# Nanobody variants against a Streptomyces DUF952 protein

The target was a DUF952 domain-containing protein from Streptomyces.

Target sequence: MPEPTPTPDPSLTPTPDPTTPILHLTERVLWDEARARGVYEMSTRGRTLQEEGFVHCSTAAQLPATAATFYADLDDLVVLVIDPALLGVPVRYEAARPGGEEFPHVYGPIPVAAVVEARAWPQA

Starting nanobody, numbered sequentially along the chain: EVQLVESGGGLVQPGRSLTLSCAASGFTIVQAEMGWYRQAPGKQRELVAAIANERTKYADSVKGRFTISRDNAKNSIYLQMNSLRPEDTALYYCAAKFHGTEPLYWGQGTQVTVSS

Co-folded model of the target and the binder:
Amino acid sequence: MPEPTPTPDPSLTPTPDPTTPILHLTERVLWDEARARGVYEMSTRGRTLQEEGFVHCSTAAQLPATAATFYADLDDLVVLVIDPALLGVPVRYEAARPGGEEFPHVYGPIPVAAVVEARAWPQA
Amino acid sequence: EVQLVESGGGLVQPGRSLTLSCAASGFTIVQAEMGWYRQAPGKQRELVAAIANERTKYADSVKGRFTISRDNAKNSIYLQMNSLRPEDTALYYCAAKFHGTEPLYWGQGTQVTVSS
């Protein structure tokens, strides 16, 4: 238990319930292209799944900060609500650096069928 | 820990060029939006250029003269500054912005002085 608070080592943070949705903020045009192909293969703005190695996702609580940091100058954004049980690829909660905030990372393409809702950002 | 080390600043005459470099350690730059900011004496720190993968943005005052780039193998970003003007005189900072609520992380800065 390396973390000094009562929480466990951040690298051992429990995996969320497979029925708990995870969220991904993206541009509507990228979502439209993914729907045509049947899979979503992008990550955070300007990065592909291949380049990043995973699709960077968020919890509901994390989404506003991600939007403000990476998407503040863009219109026409959508939030993909993803059912992790439908993914077929690993989800890992990871930080960009040791001790940083952990985010859900999807290690593979997201099937369009795993996206149970796509709603406008901000404010669906 | 996150470290950003800038280099390449100096004194140059108007109309000349400089290239700034920023070497990052403690993270891989593909995991962040990387940027160059500058602060002239008596002014607020302002964004000059930012890069997140294939997407770049520039302050209006530098468009067409400055180019941000990255080299993932060297974990570094660069700022090519052409057609320098006295108004570009400032302390230039490399910055990293991660997902979440963490603050911007800053280098120590490198001075660029454009003077006759």

Every structure and effect described here came from computational prediction rather than measurement.

## CDR1 and CDR3

Step 1 introduced K97Y+T101M, and predicted binding was weaker. In the starting binder, Lys97 rested against target Thr69, and Thr101 made a backbone hydrogen bond to target Glu101. The variant could not be placed reliably on the target, so its contacts offered no explanation. The starting sequence remained the working design.

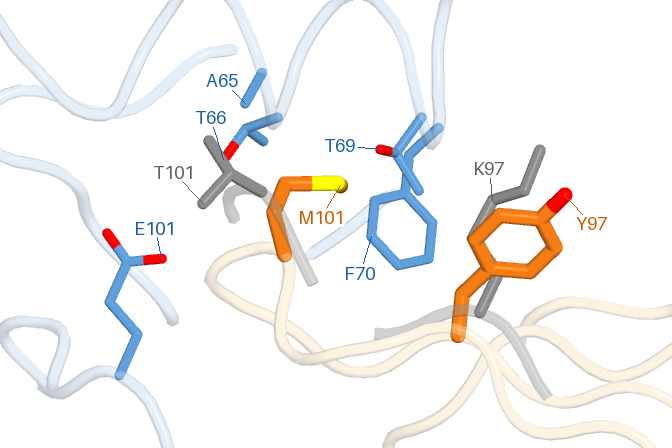
K97Y+T101M laid onto the earlier pose near target Thr69 and Glu101, with old side chains gray, new ones orange and target residues blue. These views use one predicted model apiece and draw its polar contacts as dashes; the text goes by what most predictions agree on, which may be fewer bonds.

Step 2 made V30S+T101E, and predicted affinity increased greatly. Binder Val30 had only grazed target Arg47 and Glu52, whereas Ser30 packed against the first and hydrogen-bonded to the second. Binder position 101 traded its backbone hydrogen bond for a salt bridge to target Arg97. Both mutations gave a charged target residue a suitable partner, so either could have driven the gain. The pair entered the working design.

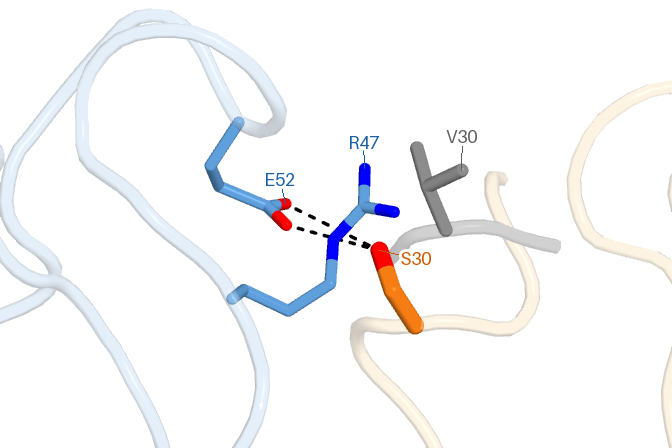
V30S beside target Arg47 and Glu52.

With T28N+Q31W in step 3, computed binding went down. Binder position 28 had no steady contact before or after. Binder Gln31 had leaned on target Ala96, while Trp31 hydrogen-bonded to target Glu52 and His56 and packed against Phe54, His56, Ala95, Ala96 and His105. These richer contacts did not explain the decline, and neither mutation was kept.

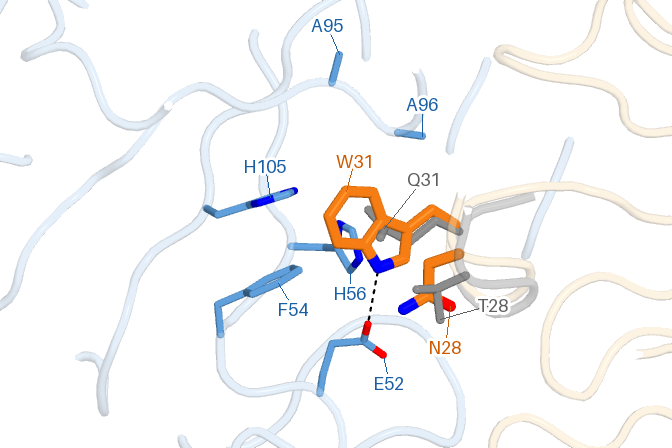
T28N+Q31W with target Glu52, Phe54, His56, Ala96 and His105.

## CDR2 and the neighbouring loops

The step 4 variant, A52W+E101Q, was predicted to bind far worse and was dropped. Binder Ala52 had sat against target Thr69 and Phe70, where tryptophan may not have fitted. Neutral glutamine also could not preserve the salt bridge to target Arg97. No dependable pose emerged, so both explanations were inferred from the earlier structure.

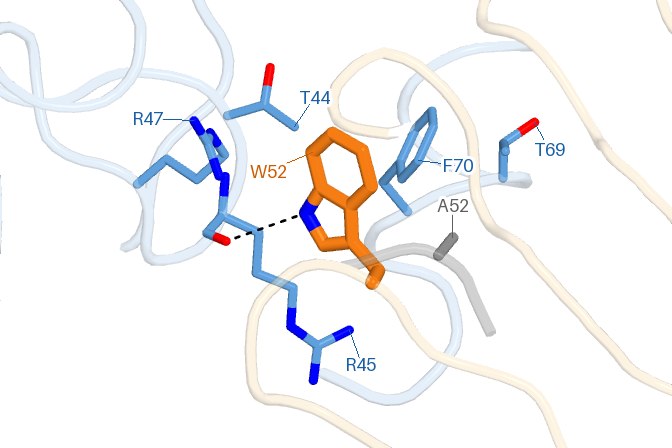
A52W among target Thr44, Arg45, Arg47, Thr69 and Phe70.

Step 5 tried E54S+E101W, which left predicted binding much weaker. Binder Glu54 had lain against target Arg45 and Gly46, and binder Glu101 had paired with target Arg97. Removing two acidic side chains near arginines plausibly made the surfaces less complementary, although the variant's placement was too uncertain to show this. Both glutamates stayed.

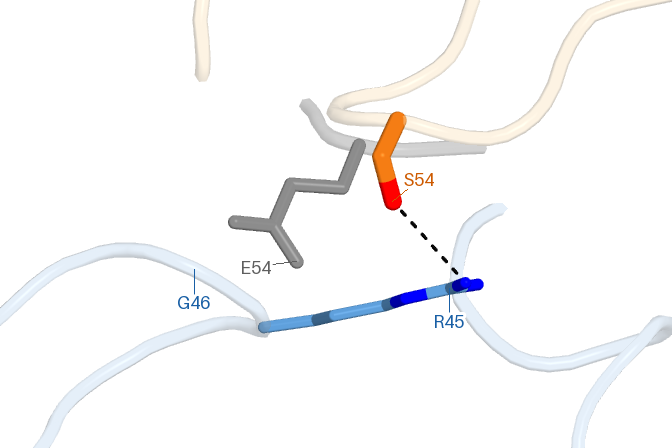
E54S next to target Arg45 and Gly46.

In step 6, Q31W+E54G was predicted to be very harmful. Binder Trp31 again reached beyond target Ala96 to Glu52, Phe54, Ala95 and His105. Binder Gly54 made a backbone hydrogen bond to target Arg45 in place of the glutamate's packing, while binder Asn53 and Arg55 lost hydrogen bonds to the backbones of target Arg45 and Ala68, respectively. CDR2 may have been unsettled by either mutation, and both were discarded.

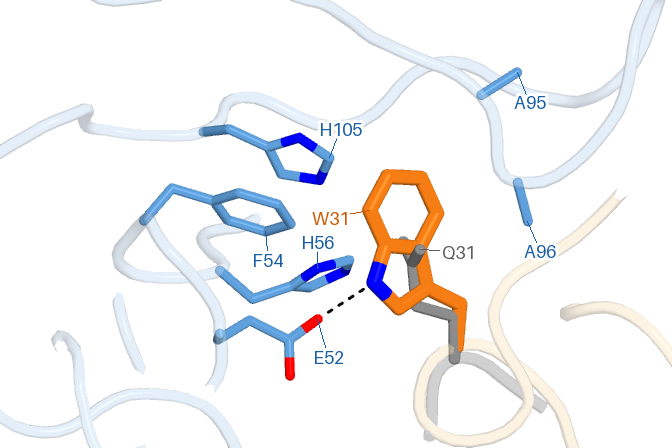
Q31W with target Glu52, Phe54, Ala95, Ala96 and His105.

## CDR3 near target Arg97 and Glu101

Computed binding went down sharply with G100R+Y105K in step 7. Binder Gly100 had just brushed target Ala65, and binder Tyr105 had both packed against and hydrogen-bonded to target Arg97. The variant took a different pose, with its Lys105 salt-bridged to target Glu101 and its Arg100 near the similarly charged target Arg47. The new salt bridge apparently did not make up for the lost arrangement, and the working design was unchanged.

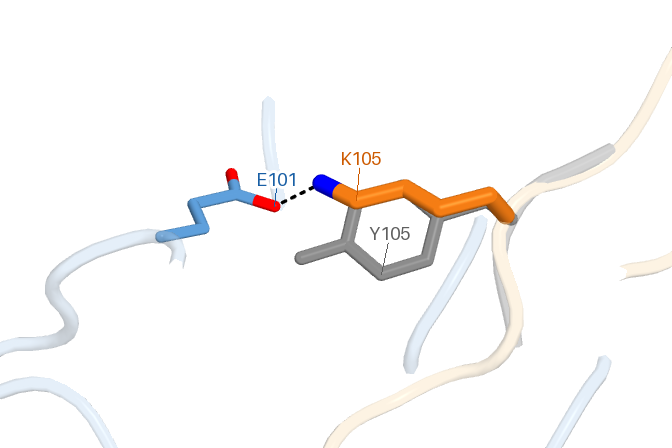
Y105K near target Glu101, with the old binder laid onto the new pose.

## The surface around target Thr69 and Phe70

Step 8 combined R55Y+E101T, and predicted affinity decreased. Binder Tyr55 kept the arginine's packing against target Ala72 and Asp73 but lost its hydrogen bonds to the backbones of target Ala68 and Thr69. Binder Thr101 only skimmed target Glu101, and the salt bridge to target Arg97 was gone. Either loss of polar contact could have mattered, and the pair was set aside.

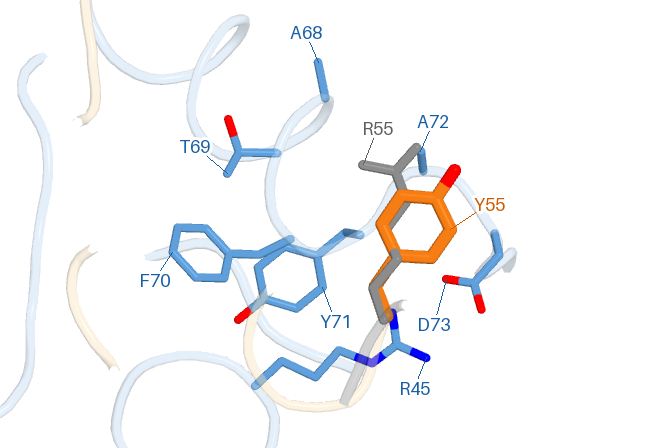
R55Y alongside target Ala68, Thr69, Ala72 and Asp73.

For A52F+E54S, in step 9, predicted binding was far weaker. The small binder Ala52 had fitted against target Thr69 and Phe70, with binder Glu54 against target Arg45 and Gly46. The variant had no trustworthy pose and was not kept. Crowding by a ring at position 52 would agree with step 4, but E54S had also appeared in step 5, so the cause stayed open.

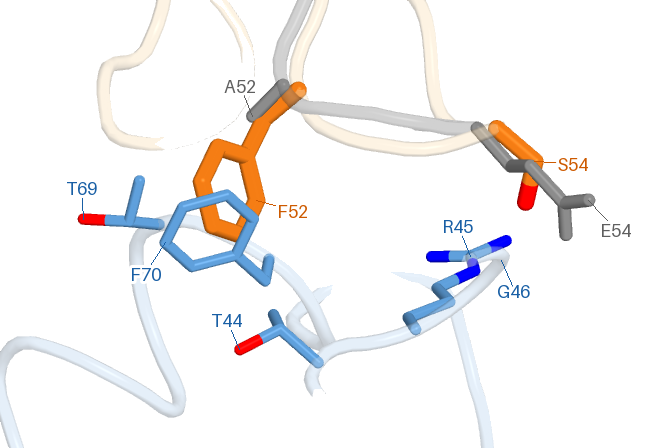
A52F+E54S laid onto the earlier pose, with target Arg45, Gly46, Thr69 and Phe70.

Step 10 brought in N53L+H99V, and the variant was predicted to bind better. Binder Leu53 gave up the asparagine's hydrogen bond to the target Arg45 backbone, but packed against target Thr44, Arg45 and Arg47 while still touching Phe70. Binder Val99 kept the histidine's contacts with target Thr66, Phe70 and Phe103 and added Ala65 and Thr69. A compact, nonpolar side chain may suit that patch of methyl groups and aromatic rings, though its effect was not isolated. Both mutations were carried forward.

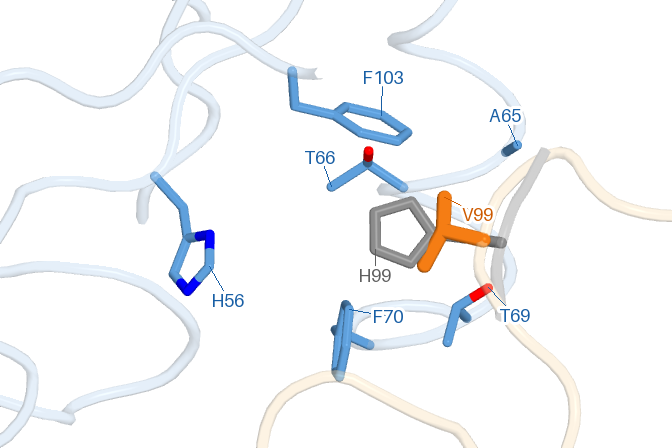
H99V among target Ala65, Thr66, Thr69, Phe70 and Phe103.

Predicted affinity decreased steeply in step 11, with S30R+A52H. Binder Ser30 had been in only glancing contact with target Arg47, Glu52 and Phe70, while binder Ala52 still sat against target Thr69 and Phe70. No reliable complex was obtained. Both replacements may have been too bulky, and arginine could also have been repelled by target Arg47. The small residues were retained.

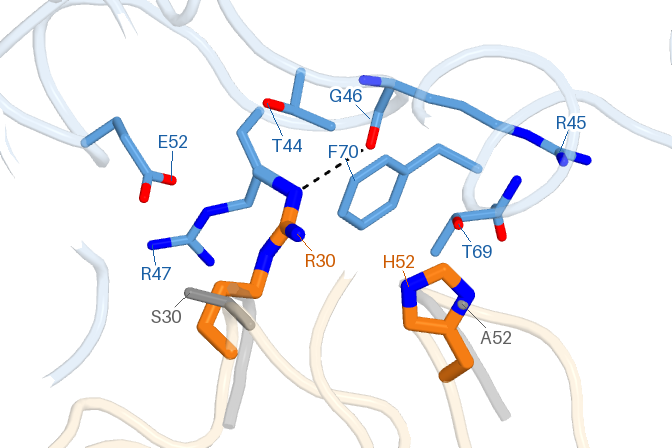
S30R+A52H with target Arg47, Glu52, Thr69 and Phe70.

## The tip of CDR3

Step 12 tested G100D+E101L, and computed binding went down by a wide margin. Binder Leu101 lost the salt bridge to target Arg97 and scarcely reached target Ala65. Binder Asp100, replacing a glycine with little contact, took over that bridge, packed against target Glu101 and Phe103, and hydrogen-bonded to the target Glu101 backbone. It also brought its negative charge close to that glutamate's, which may have offset the new contacts. Neither mutation was adopted.

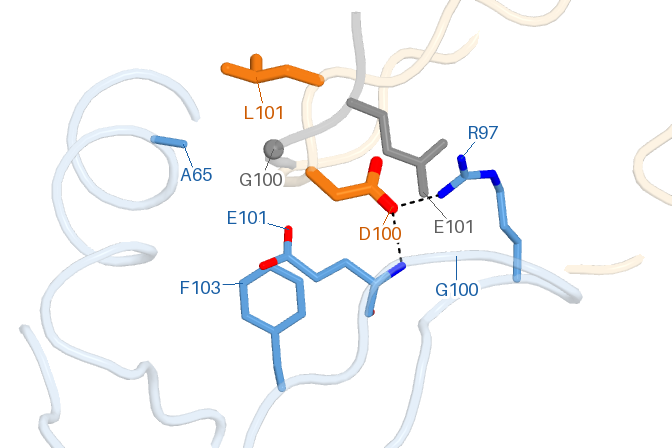
G100D+E101L with target Ala65, Arg97, Glu101 and Phe103.

## CDR2 between target Arg45 and Asp73

In step 13, L53N+R55Y was predicted to be helpful. The restored binder Asn53 exchanged the leucine's broader packing for its hydrogen bond to the target Arg45 backbone. Binder Tyr55 lost the arginine's hydrogen bond to the target Thr69 backbone, but packed against target Phe70 as well as Ala72 and Asp73. Both joined the working design. R55Y had accompanied a decline in step 8, which suggested that E101T was responsible there or that the tyrosine's value depended on its surroundings.

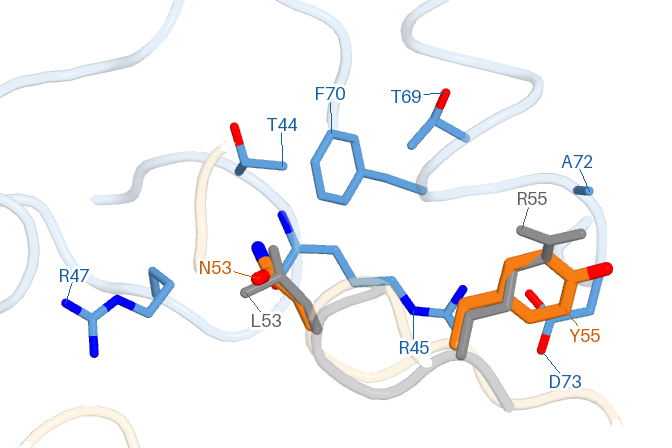
L53N+R55Y with target Arg45, Thr69, Phe70, Ala72 and Asp73.

Step 14, E54R+E101D, gave much weaker predicted binding and was rejected. Binder Glu54 had rested on target Arg45 and Gly46, where an arginine might meet repulsion. Aspartate kept the charge of binder Glu101 but may have been too short to reach target Arg97. Without a credible pose, neither idea could be checked.

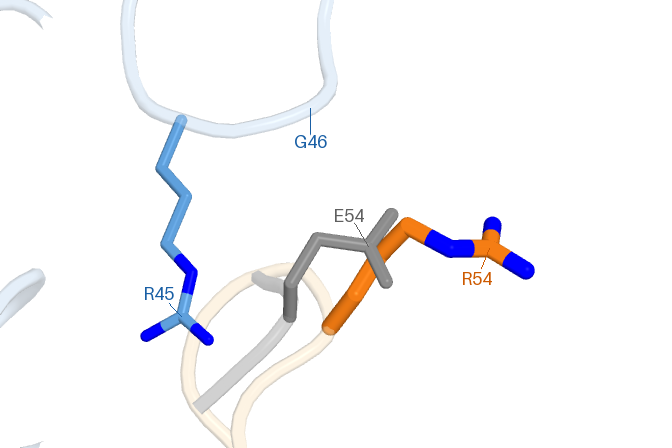
E54R beside target Arg45 and Gly46.

## CDR1 and CDR2

The Q31W+Y55N variant of step 15 was predicted to bind far worse. Binder Gln31 had touched target His56 and Ala96, and Trp31 added target Phe54, Ala95 and His105, plus a hydrogen bond to Glu52. Binder Asn55 lost the tyrosine's packing against target Phe70, Ala72 and Asp73, leaving faint contact with Arg45 and Asp73. That loss may have contributed, although every variant with Trp31 had fared poorly. The working design stood.

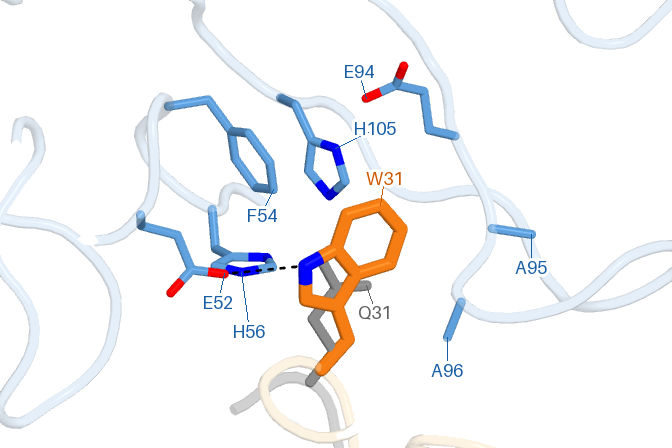
Q31W among target Glu52, Phe54, His56, Ala95, Ala96 and His105.

With S30R+E54Y in step 16, predicted affinity decreased greatly. In the working design, binder Ser30 hydrogen-bonded to target Glu52, and binder Glu54 lay against target Arg45 and Gly46. The variant's binding position was unresolved. Added bulk and a more positive charge near target Arg45 and Arg47 were plausible causes, and both mutations were dropped.

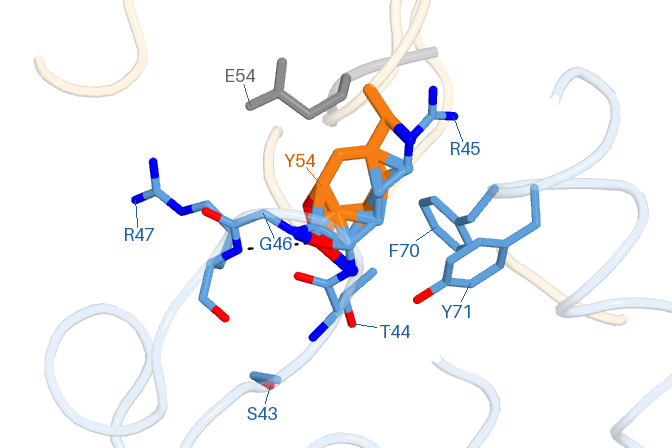
E54Y near target Thr44, Arg45, Gly46, Arg47 and Phe70.

## CDR3 against the target Ala96 loop

Step 17 made F98L+G100D, which was predicted to be strongly harmful. Binder Leu98 touched target Ala96 and Arg97 as the phenylalanine had, though without an aromatic face to offer the arginine. Binder Gly100 had only grazed target Ala65 and Glu101, whereas Asp100 pressed against that glutamate. As in step 12, repulsion between the acids was a possible cause. The pair was not kept.

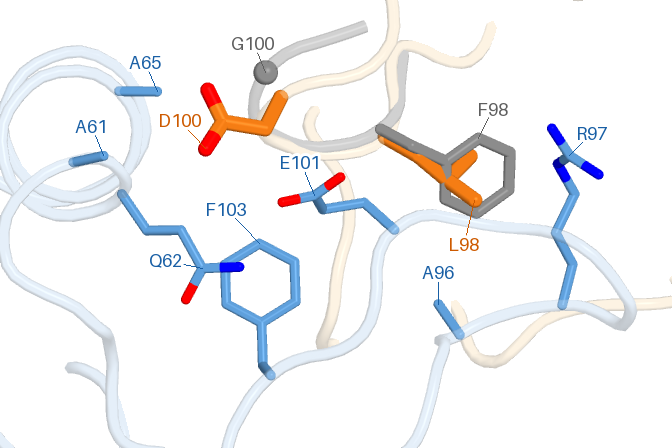
F98L+G100D with target Ala65, Ala96, Arg97 and Glu101.

## The whole interface

The best design overall was the working design from step 13, which differed from the start by V30S+R55Y+H99V+T101E. Its predicted binding was far stronger than that of the start, and its interface was modelled with confidence.

Final sequence: EVQLVESGGGLVQPGRSLTLSCAASGFTISQAEMGWYRQAPGKQRELVAAIANEYTKYADSVKGRFTISRDNAKNSIYLQMNSLRPEDTALYYCAAKFVGEEPLYWGQGTQVTVSS

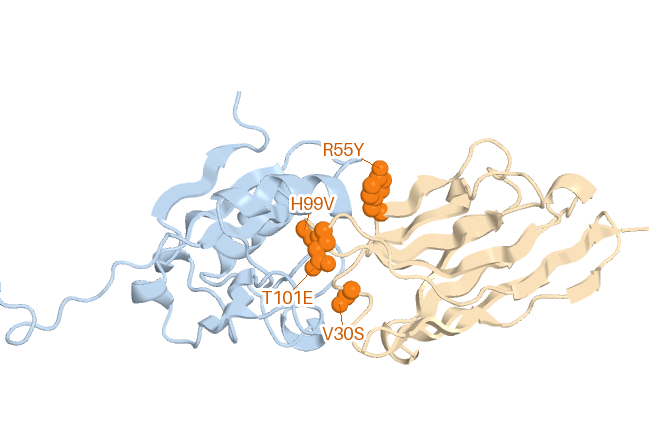
The final complex, with the target pale blue, the binder pale orange and side chains that differ from the start as orange spheres.

Because mutations came in pairs, the preferences at single positions remained inferences. In CDR3, the predictions favored surrounding target Arg97 with a glutamate at binder position 101 and the aromatic binder residues Phe98 and Tyr105. They also favored a compact, nonpolar binder Val99 against target Ala65, Thr66, Thr69 and Phe103.

In CDR2, the favored binder combination was a small Ala52 and an aromatic Tyr55 against target Phe70, with Asn53 hydrogen-bonding to the target Arg45 backbone and an acidic Glu54 beside it. In CDR1, it was a small, polar Ser30 facing target Glu52, and Gln31 against target His56 and Ala96.

The predictions argued against rings at binder position 52, arginine at 30, charged residues in place of Gly100, and replacing either binder Glu54 or Glu101. They also disfavored every variant with binder Trp31, which touched more of the target than glutamine did yet always came with weaker predicted binding.